Interviewer: The binder is a nanobody covering an arginine-rich, largely helical surface of an HTH hxlR-type domain-containing protein from unclassified Acidobacteriota.

The target sequence is: MSDLKEAEIKTLRIACQALGRKWTFQVLGELCRQPLRFNELQQRLPWISGRSLGRVLHHLENAGVIDRRVNDNRPPNVIYSIPTGDVLLREIIGLLARWGSQRSGKLAPPGKVPGEDNRR

The starting nanobody is: EVQLVESGGGLVQPGGSLRLSCTTSTSILSEYIMGWYRQAPGKQRELVASIYDDGDTDYADSMKGRFTISRDNARNTVFLEMNNLTTEDTAVYYCNAIKLGYGDSRETYWGQGTQVTVSS

Predicted complex (target, then binder):
């Protein structure tokens, strides 16, 4: 890990404001797999209350991290998604999931050596 | 059913301060995400600040450090304290209330707006 410059540390503030809310990465992880409706997100994340899920979705929408789209179906469906062009966000989420998996491996039986992310 | 009344706008000199108030018709602050938005002539309405039902807050980056959203549940009132105002802050300021329902139902209410003019 190279040293971060002062300006880069200030830019992390923007990322923290956009992504620093409770449940953010769990919601984004599900949305990386496919666009989802509110009830589908709730079914995949049953430990998150409906009120908490509503709050984090509203924040992520306001921050421009996700899109909320009402389609033309009858009745209309509301679909949440990560913008199709945000390749960097999707990569960040994937790296975070990998990092988490490696930490779970460190909690496995003795003798297991966690691997480094080979994309680095 | 929910009525929102803004007050506290007016003419102020650059560098000055104003405090906007938004009074609600019923005790809704513990159930709603409250927000302040603004719209300058010829521009789109933009978020200024939100205060969530759990007390958490969001601020647009350009307002951070100068504006403070707060609430007084006993008086059914949300405030926006605006400091170090510049001519770029001239706009109609709107109070907004959003109740997030299950299945992504959104009940949204807007006030009529209060004019803020920053001019020497």
């Amino acid at each position: 890990m190279s040293d971060l410059k002062e300006a880069e540390i200030k830019t992390l503030r923007i990322a923290c404001q956009a992504l620093g809310r409770k449940w953010t990465f769990q919601v984004l992880g599900e949305l990386c797999r496919q666009p989802l409706r509110f009830n589908e997100l709730q079914q995949r994340l049953p430990w998150i209350s409906g009120r908490s899920l509503g709050r984090v979705l509203h924040h992520l929408e306001n921050a421009g991290v996700i899109d909320r789209r009402v389609n033309d179906n009858r009745p209309p469906n509301v679909i949440y998604s990560i913008p199709t062009g945000d390749v960097l966000l999707r990569e960040i989420i994937g790296l975070l999931a990998r990092w988490g998996s490696q930490r779970s491996g460190k909690l496995a039986p003795p003798g297991k050596v966690p691997g480094e992310d080979n994309r680095r | 059913e929910v009525q929102l009344v803004e007050s506290g706008g007016g003419l102020v000199q650059p560098g000055g301060s104003l405090r906007l108030s938004c009074t609600t018709s019923t005790s809704i602050l513990s159930e709603y995400i409250m927000g302040w938005y603004r719209q300058a002539p010829g521009k789109q309405r933009e978020l200024v600040a939100s205060i969530y039902d759990d007390g958490d807050t969001d601020y647009a980056d350009s307002m951070k450090g100068r504006f403070t959203i707060s609430r007084d549940n006993a008086r059914n009132t949300v405030f926006l304290e605006m400091n170090n105002l510049t001519t770029e802050d001239t706009a109609v300021y709107y109070c907004n209330a959003i109740k997030l329902g299950y299945g992504d139902s959104r009940e949204t209410y807007w006030g009529q707006g209060t004019q803020v003019t920053v001019s020497s």

How do they meet?

Designer: Numbering sequentially along each chain, the binder's CDR2 aspartates pair with target Arg21, Arg51 and Arg55, while its Ile33 and Tyr52 touch target His58. All structures and outcomes here are computed, not measured, and may be mistaken. Each candidate mutates the reference, meaning the best binder so far.

Interviewer: Would E31F+D53W+Y102T bind better or worse than the reference?

Designer: Far worse, by prediction, with no reliable pose. Binder Glu31 in CDR1 only grazes target Arg51, and Tyr102 in CDR3 has no steady partner. Asp53 in CDR2, however, forms salt bridges with target Arg51 and Arg55. Tryptophan cannot, which may explain the loss.

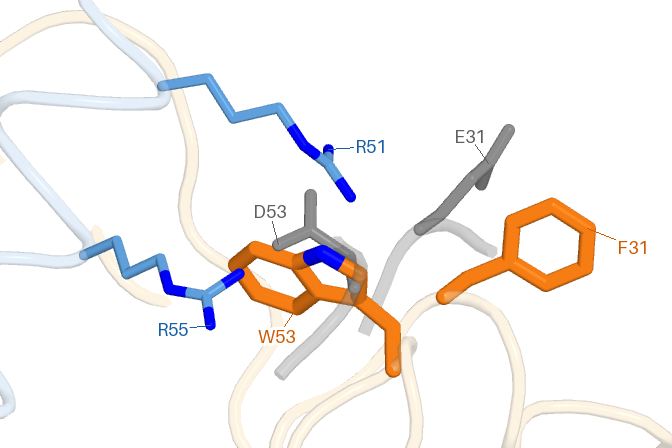
D53W and E31F by target Arg51 and Arg55, with old side chains gray, new ones orange and target residues blue. Only one of the repeated predictions is pictured each time, with dashes for its possible hydrogen bonds; the text follows the consensus of the predictions, so the two can differ.

Interviewer: Which binds more tightly, E31K+I98R+R106E or the reference?

Designer: The reference is predicted to. In CDR3, Arg98 gains a hydrogen bond to target His58 and takes over Arg106's salt bridge to target Glu61, along with its unfavorable closeness to target Arg68. Glu106 pairs with that arginine. Lys31 finds no partner, and might be repelled by target Arg51, but the contacts don't clearly explain the decline.

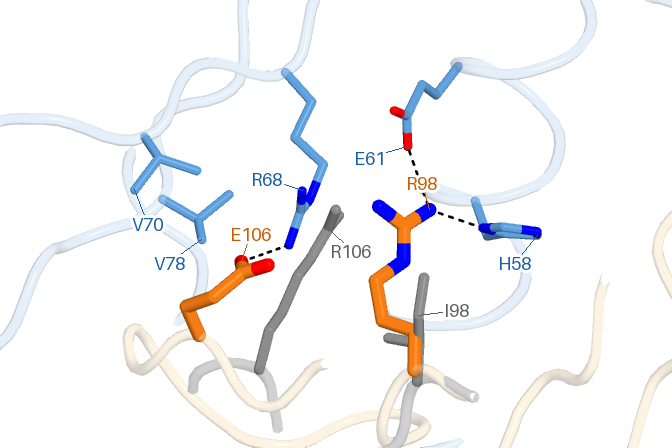
R106E and I98R near target His58, Glu61 and Arg68, with the old binder overlaid on the new pose.

Interviewer: How does I33Y+T57I+G103S change binding?

Designer: It sharply erodes predicted binding, leaving no dependable pose. In the reference, Ile33 in CDR1 rests against target His58, Thr57's backbone hydrogen-bonds to target Arg21, and Gly103 brushes target Phe38 and Asn39. Added bulk might crowd these sites.

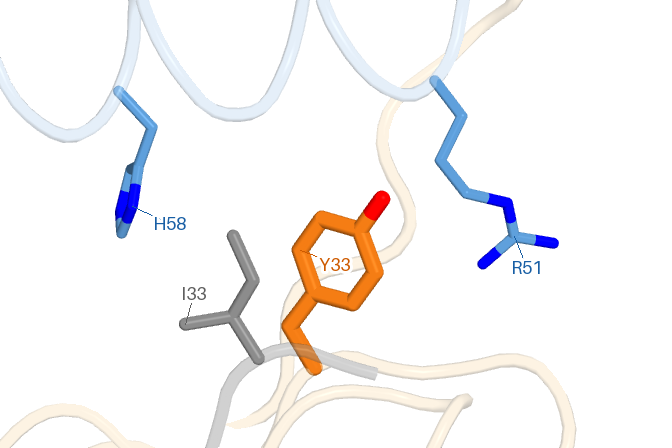
I33Y beside target Arg51 and His58.

Interviewer: Should I prioritize Y52F+S105D+R106E?

Designer: No, predicted binding falls steeply, and the placement is uncertain. Binder Tyr52 lies against target Arg55 and His59 and hydrogen-bonds to His58; phenylalanine keeps the ring but lacks the hydroxyl. Ser105 has no steady contact to lose, but Glu106 cannot keep Arg106's bridge to target Glu61. Either loss could matter.

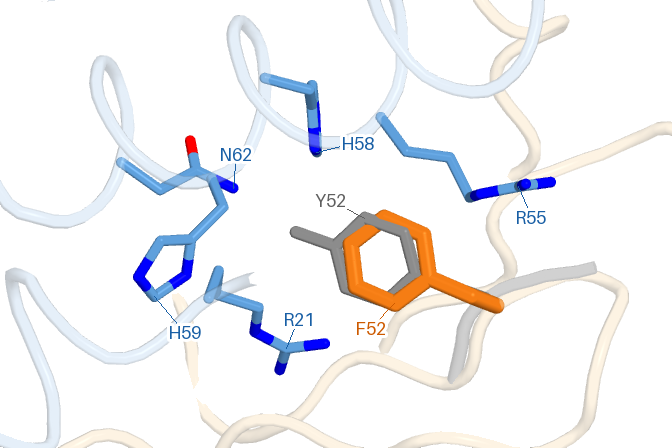
Y52F near target Arg55, His58 and His59, overlaid on the earlier design's pose.

Interviewer: Is binding increased, decreased or unchanged with Y52D+D58Y?

Designer: Greatly decreased in the prediction, with no convincing complex. Position 52 loses its ring, and the binder gives up Asp58, which bridges to target Arg21 and hydrogen-bonds to His59. Both chemistries remain in CDR2, but presumably their positions matter.

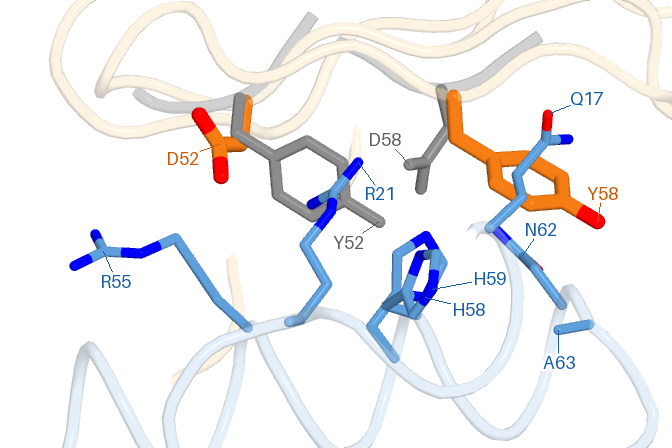
D58Y and Y52D near target Arg21, Arg55, His58 and His59.

Interviewer: Is G101P+S105Y a gain-of-binding candidate?

Designer: Yes, it gains predicted binding and becomes the reference. Neither original CDR3 residue has a steady contact. Now Pro101 sits against target Gly50, and neighboring Tyr102 settles on target Gly54, while Tyr105 has no lasting partner. Glycines leave a helix surface open to close packing, and proline may stiffen the loop there, though the gain belongs to the pair.

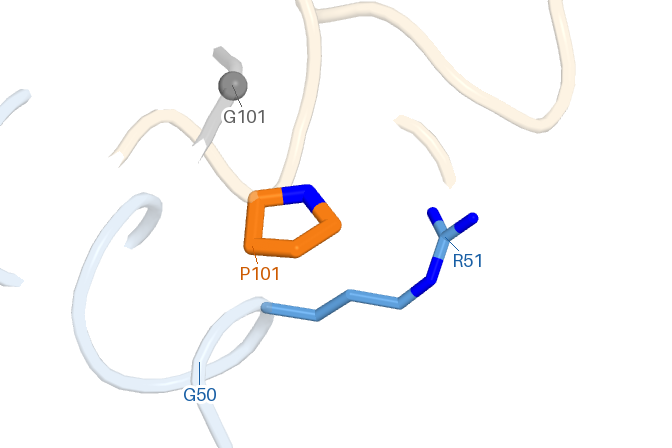
G101P beside target Gly50 and Arg51.

Interviewer: Would D58N+L100M bind better or worse?

Designer: Much worse, computationally, without a trustworthy pose. Asparagine can still hydrogen-bond but lacks Asp58's charge for target Arg21. Methionine replaces the branched Leu100, which covers target Gly54, with a more flexible chain. Their effects can't be separated.

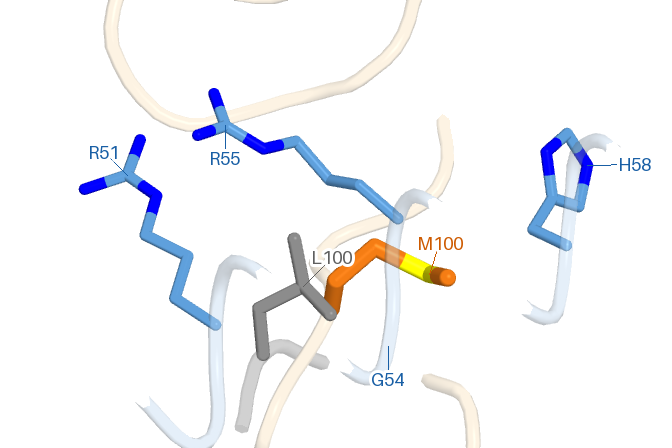
L100M near target Gly54, Arg55 and His58.

Interviewer: Which binds more tightly, I33V+T57S or the reference?

Designer: The reference, by a wide predicted margin. Each side chain loses just one carbon, yet Val33 scarcely reaches target His58, and Ser57 only skims target Arg21. Binder Tyr52 gains a hydrogen bond to His58 but loses one to the target's His59 backbone. Bonds from binder Ser50 to His58 and Tyr102 to target Tyr80 also vanish, suggesting wider loosening.

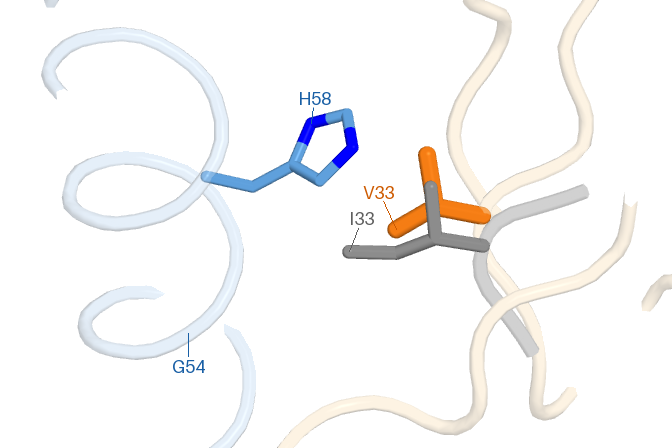
I33V beside target Gly54 and His58.

Interviewer: What does S50T+D54S+P101K do to binding?

Designer: It severely erodes modelled binding, and no clear pose emerges. Threonine adds a methyl where binder Ser50 hydrogen-bonds to target His58, and serine removes Asp54's salt bridge to target Arg55. Replacing Pro101, on target Gly50, with lysine also brings positive charge toward an already positive helix.

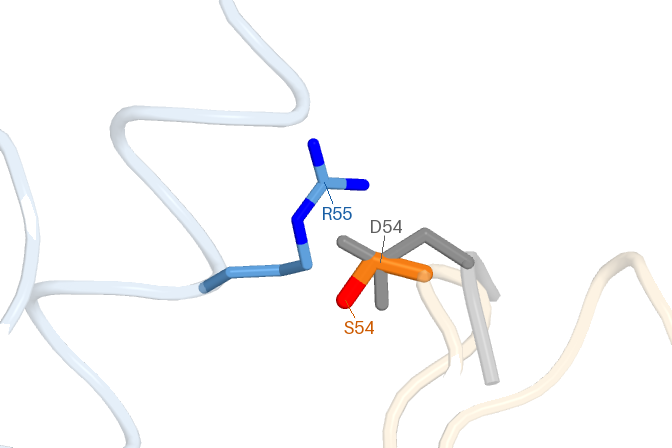
D54S beside target Arg55.

Interviewer: Should I prioritize D54Q+P101S+G103W?

Designer: No, expected binding drops heavily, with no settled placement. Again the binder loses its charge facing target Arg55 and its proline on target Gly50. Tryptophan may also be too large where Gly103 passes target Phe38 and Asn39.

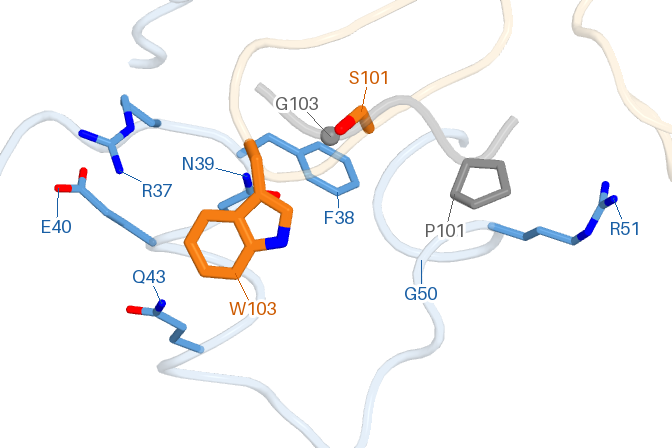
G103W and P101S near target Phe38, Asn39 and Gly50, overlaid on the earlier design's pose.

Interviewer: How would you classify binding with M34I+Y102F+R106P?

Designer: Increased, by prediction, so this becomes the reference. Phe102 keeps the packing on target Phe38 and Gly54 without tyrosine's hydrogen bond to target Tyr80. Pro106 gives up the bridge to target Glu61 but rests on Val78 and no longer puts a positive charge beside Arg68. Position 34 in CDR1 has no steady contact either way. Nonpolar packing and less repulsion plausibly outweigh the lost bonds.

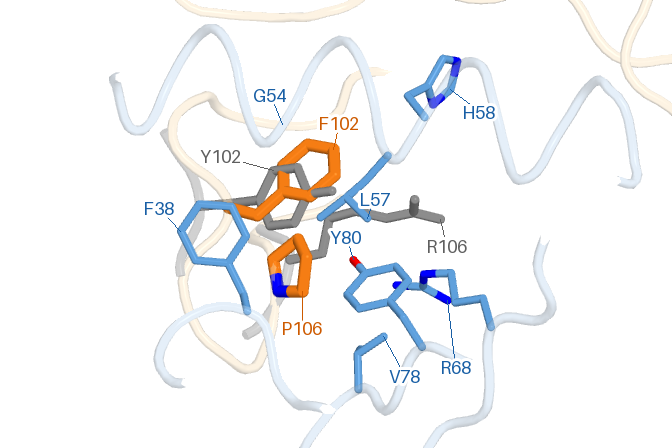
Y102F and R106P near target Phe38, Gly54, Arg68, Val78 and Tyr80.

Interviewer: Does Y52F+P101G+F102Y count as a gain of binding?

Designer: No, it loses much of its predicted binding and has no credible pose. Binder Tyr52, here against target Arg55 and His58, loses its hydroxyl, and glycine removes the proline ring from target Gly50. Earlier references tolerate both Gly101 and Tyr102, so I suspect Y52F, though it is never tested alone.

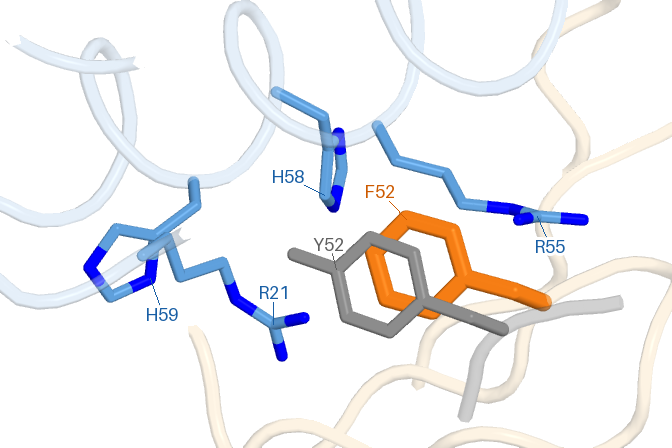
Y52F near target Arg21, Arg55, His58 and His59.

Interviewer: Would I98L+T108D bind better or worse?

Designer: Neither; the prediction is about the same, so the reference stays. Leu98 grazes target His58 just as isoleucine does, and position 108 has no steady contact with either side chain. Both CDR3 sites seem peripheral.

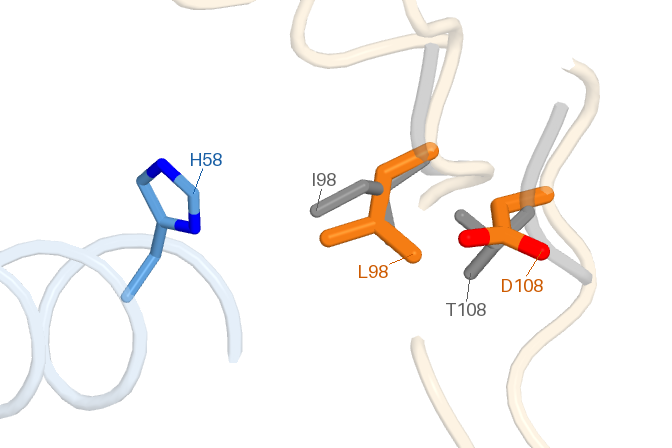
I98L and T108D, with target His58.

Interviewer: Which binds more tightly, D53W+F102L+D104Q or the reference?

Designer: The reference is far ahead in the prediction, and the candidate has no reliable placement. Besides losing Asp53's salt bridges and Phe102's aromatic ring, it replaces binder Asp104. In the reference, that residue bridges to target Arg37 and hydrogen-bonds to Asn39 and the backbones of Phe38 and Asn39, while its own backbone bonds to Val78's. Longer, neutral glutamine probably suits that niche poorly.

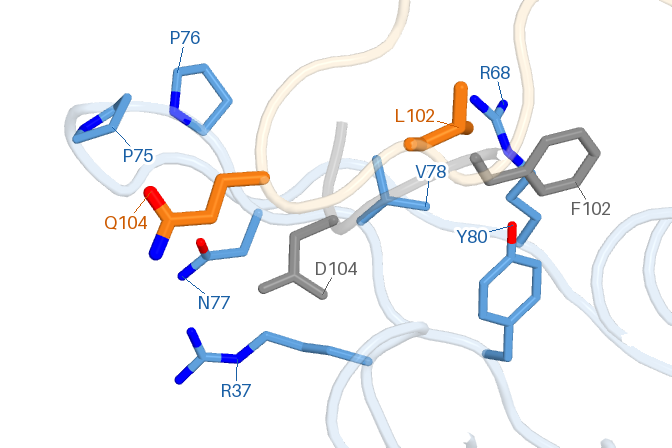
D104Q and F102L near target Arg37, Val78 and Tyr80.

Interviewer: How does D53T+D104G+Y105R affect binding?

Designer: It badly erodes predicted binding, and the pose changes. Thr53 and Gly104 hold none of the aspartates' contacts. Tyr105, which in the reference lies on target Val70, Pro76 and Val78, becomes an arginine that just brushes Glu116 in the target's tail. Losing these anchors together probably dislodges the binder.

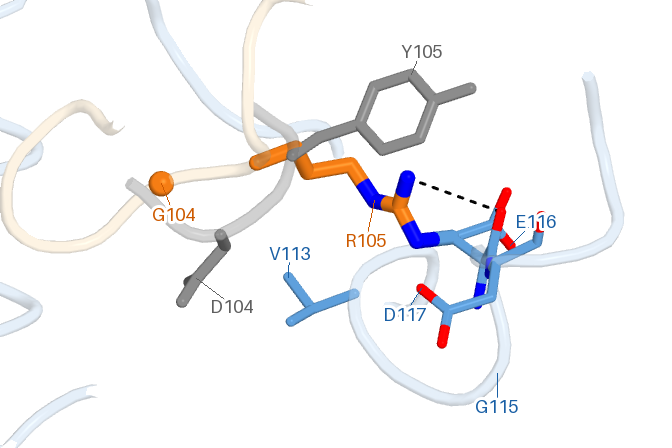
D104G and Y105R with target Val113, Gly115, Glu116 and Asp117, and the old binder overlaid on the new pose.

Interviewer: Should I prioritize S30N+I98L?

Designer: No, predicted binding falls. Asn30 in CDR1 keeps serine's backbone hydrogen bond to target Arg51, Leu98 still grazes target His58, and binder Tyr105 even adds packing on target Pro75 and Asn77. The contacts don't account for this result.

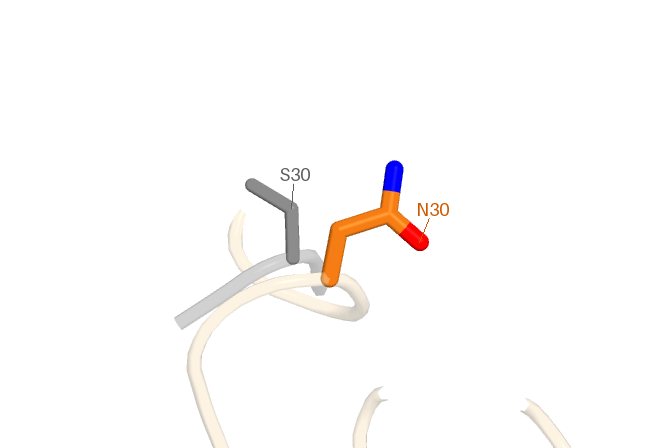
S30N, with no target residue close enough to draw.

Interviewer: Is binding increased, decreased or unchanged with I98K+D104M+P106W?

Designer: Markedly decreased, as modelled, with the pose unresolved. Methionine cannot reproduce Asp104's polar network around target Arg37 and Asn39. Tryptophan is much bulkier than the proline on target Val78, and Lys98 adds positive charge near target His58. Any of these could contribute.

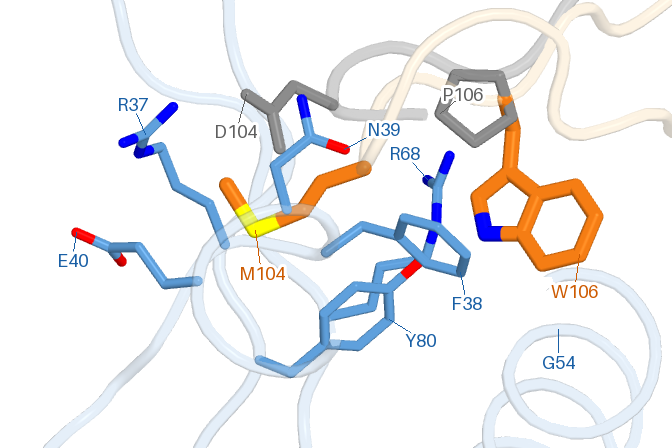
D104M and P106W near target Arg37, Phe38, Asn39 and Arg68, overlaid on the earlier design's pose.

Interviewer: Is S30N+T108D a gain-of-binding candidate?

Designer: No, predicted binding is essentially neutral, and the reference stays. Binder position 30 bonds to target Arg51 through its backbone, which asparagine preserves, and Asp108 again finds no steady partner.

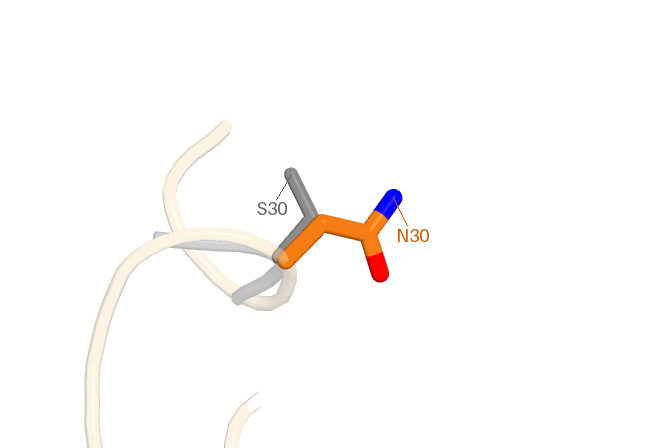
S30N, with no target residue near enough to show.

Interviewer: Which design is best overall?

Designer: The one carrying G101P+S105Y and M34I+Y102F+R106P. It has a confidently modelled interface and is predicted to bind far better than the start.

Its sequence is: EVQLVESGGGLVQPGGSLRLSCTTSTSILSEYIIGWYRQAPGKQRELVASIYDDGDTDYADSMKGRFTISRDNARNTVFLEMNNLTTEDTAVYYCNAIKLPFGDYPETYWGQGTQVTVSS

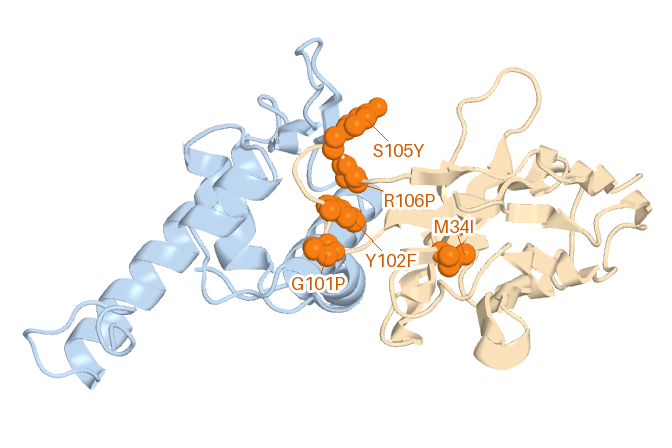
The final complex, with the target pale blue, the binder pale orange and side chains that differ from the start as orange spheres.

Interviewer: What does this target want from a binder?

Designer: The predictions favor acidic side chains facing its arginines: binder Asp53 and Asp54 at Arg51 and Arg55, Asp56 and Asp58 at Arg21, and Asp104 at Arg37. They favor keeping Ile33, Ser50 and Tyr52 around target His58, with Thr57 by Arg21. In CDR3, they favor close nonpolar packing: Leu100, Pro101 and Phe102 over the target's Gly50, Gly54 and Phe38, and Tyr105 and Pro106 around its Val78.

Since mutations always come in groups, individual roles remain inferences. Still, the predictions argue against neutralizing those aspartates, adding positive charge near the target's arginines, enlarging Gly103, or resizing the binder's side chains around target His58.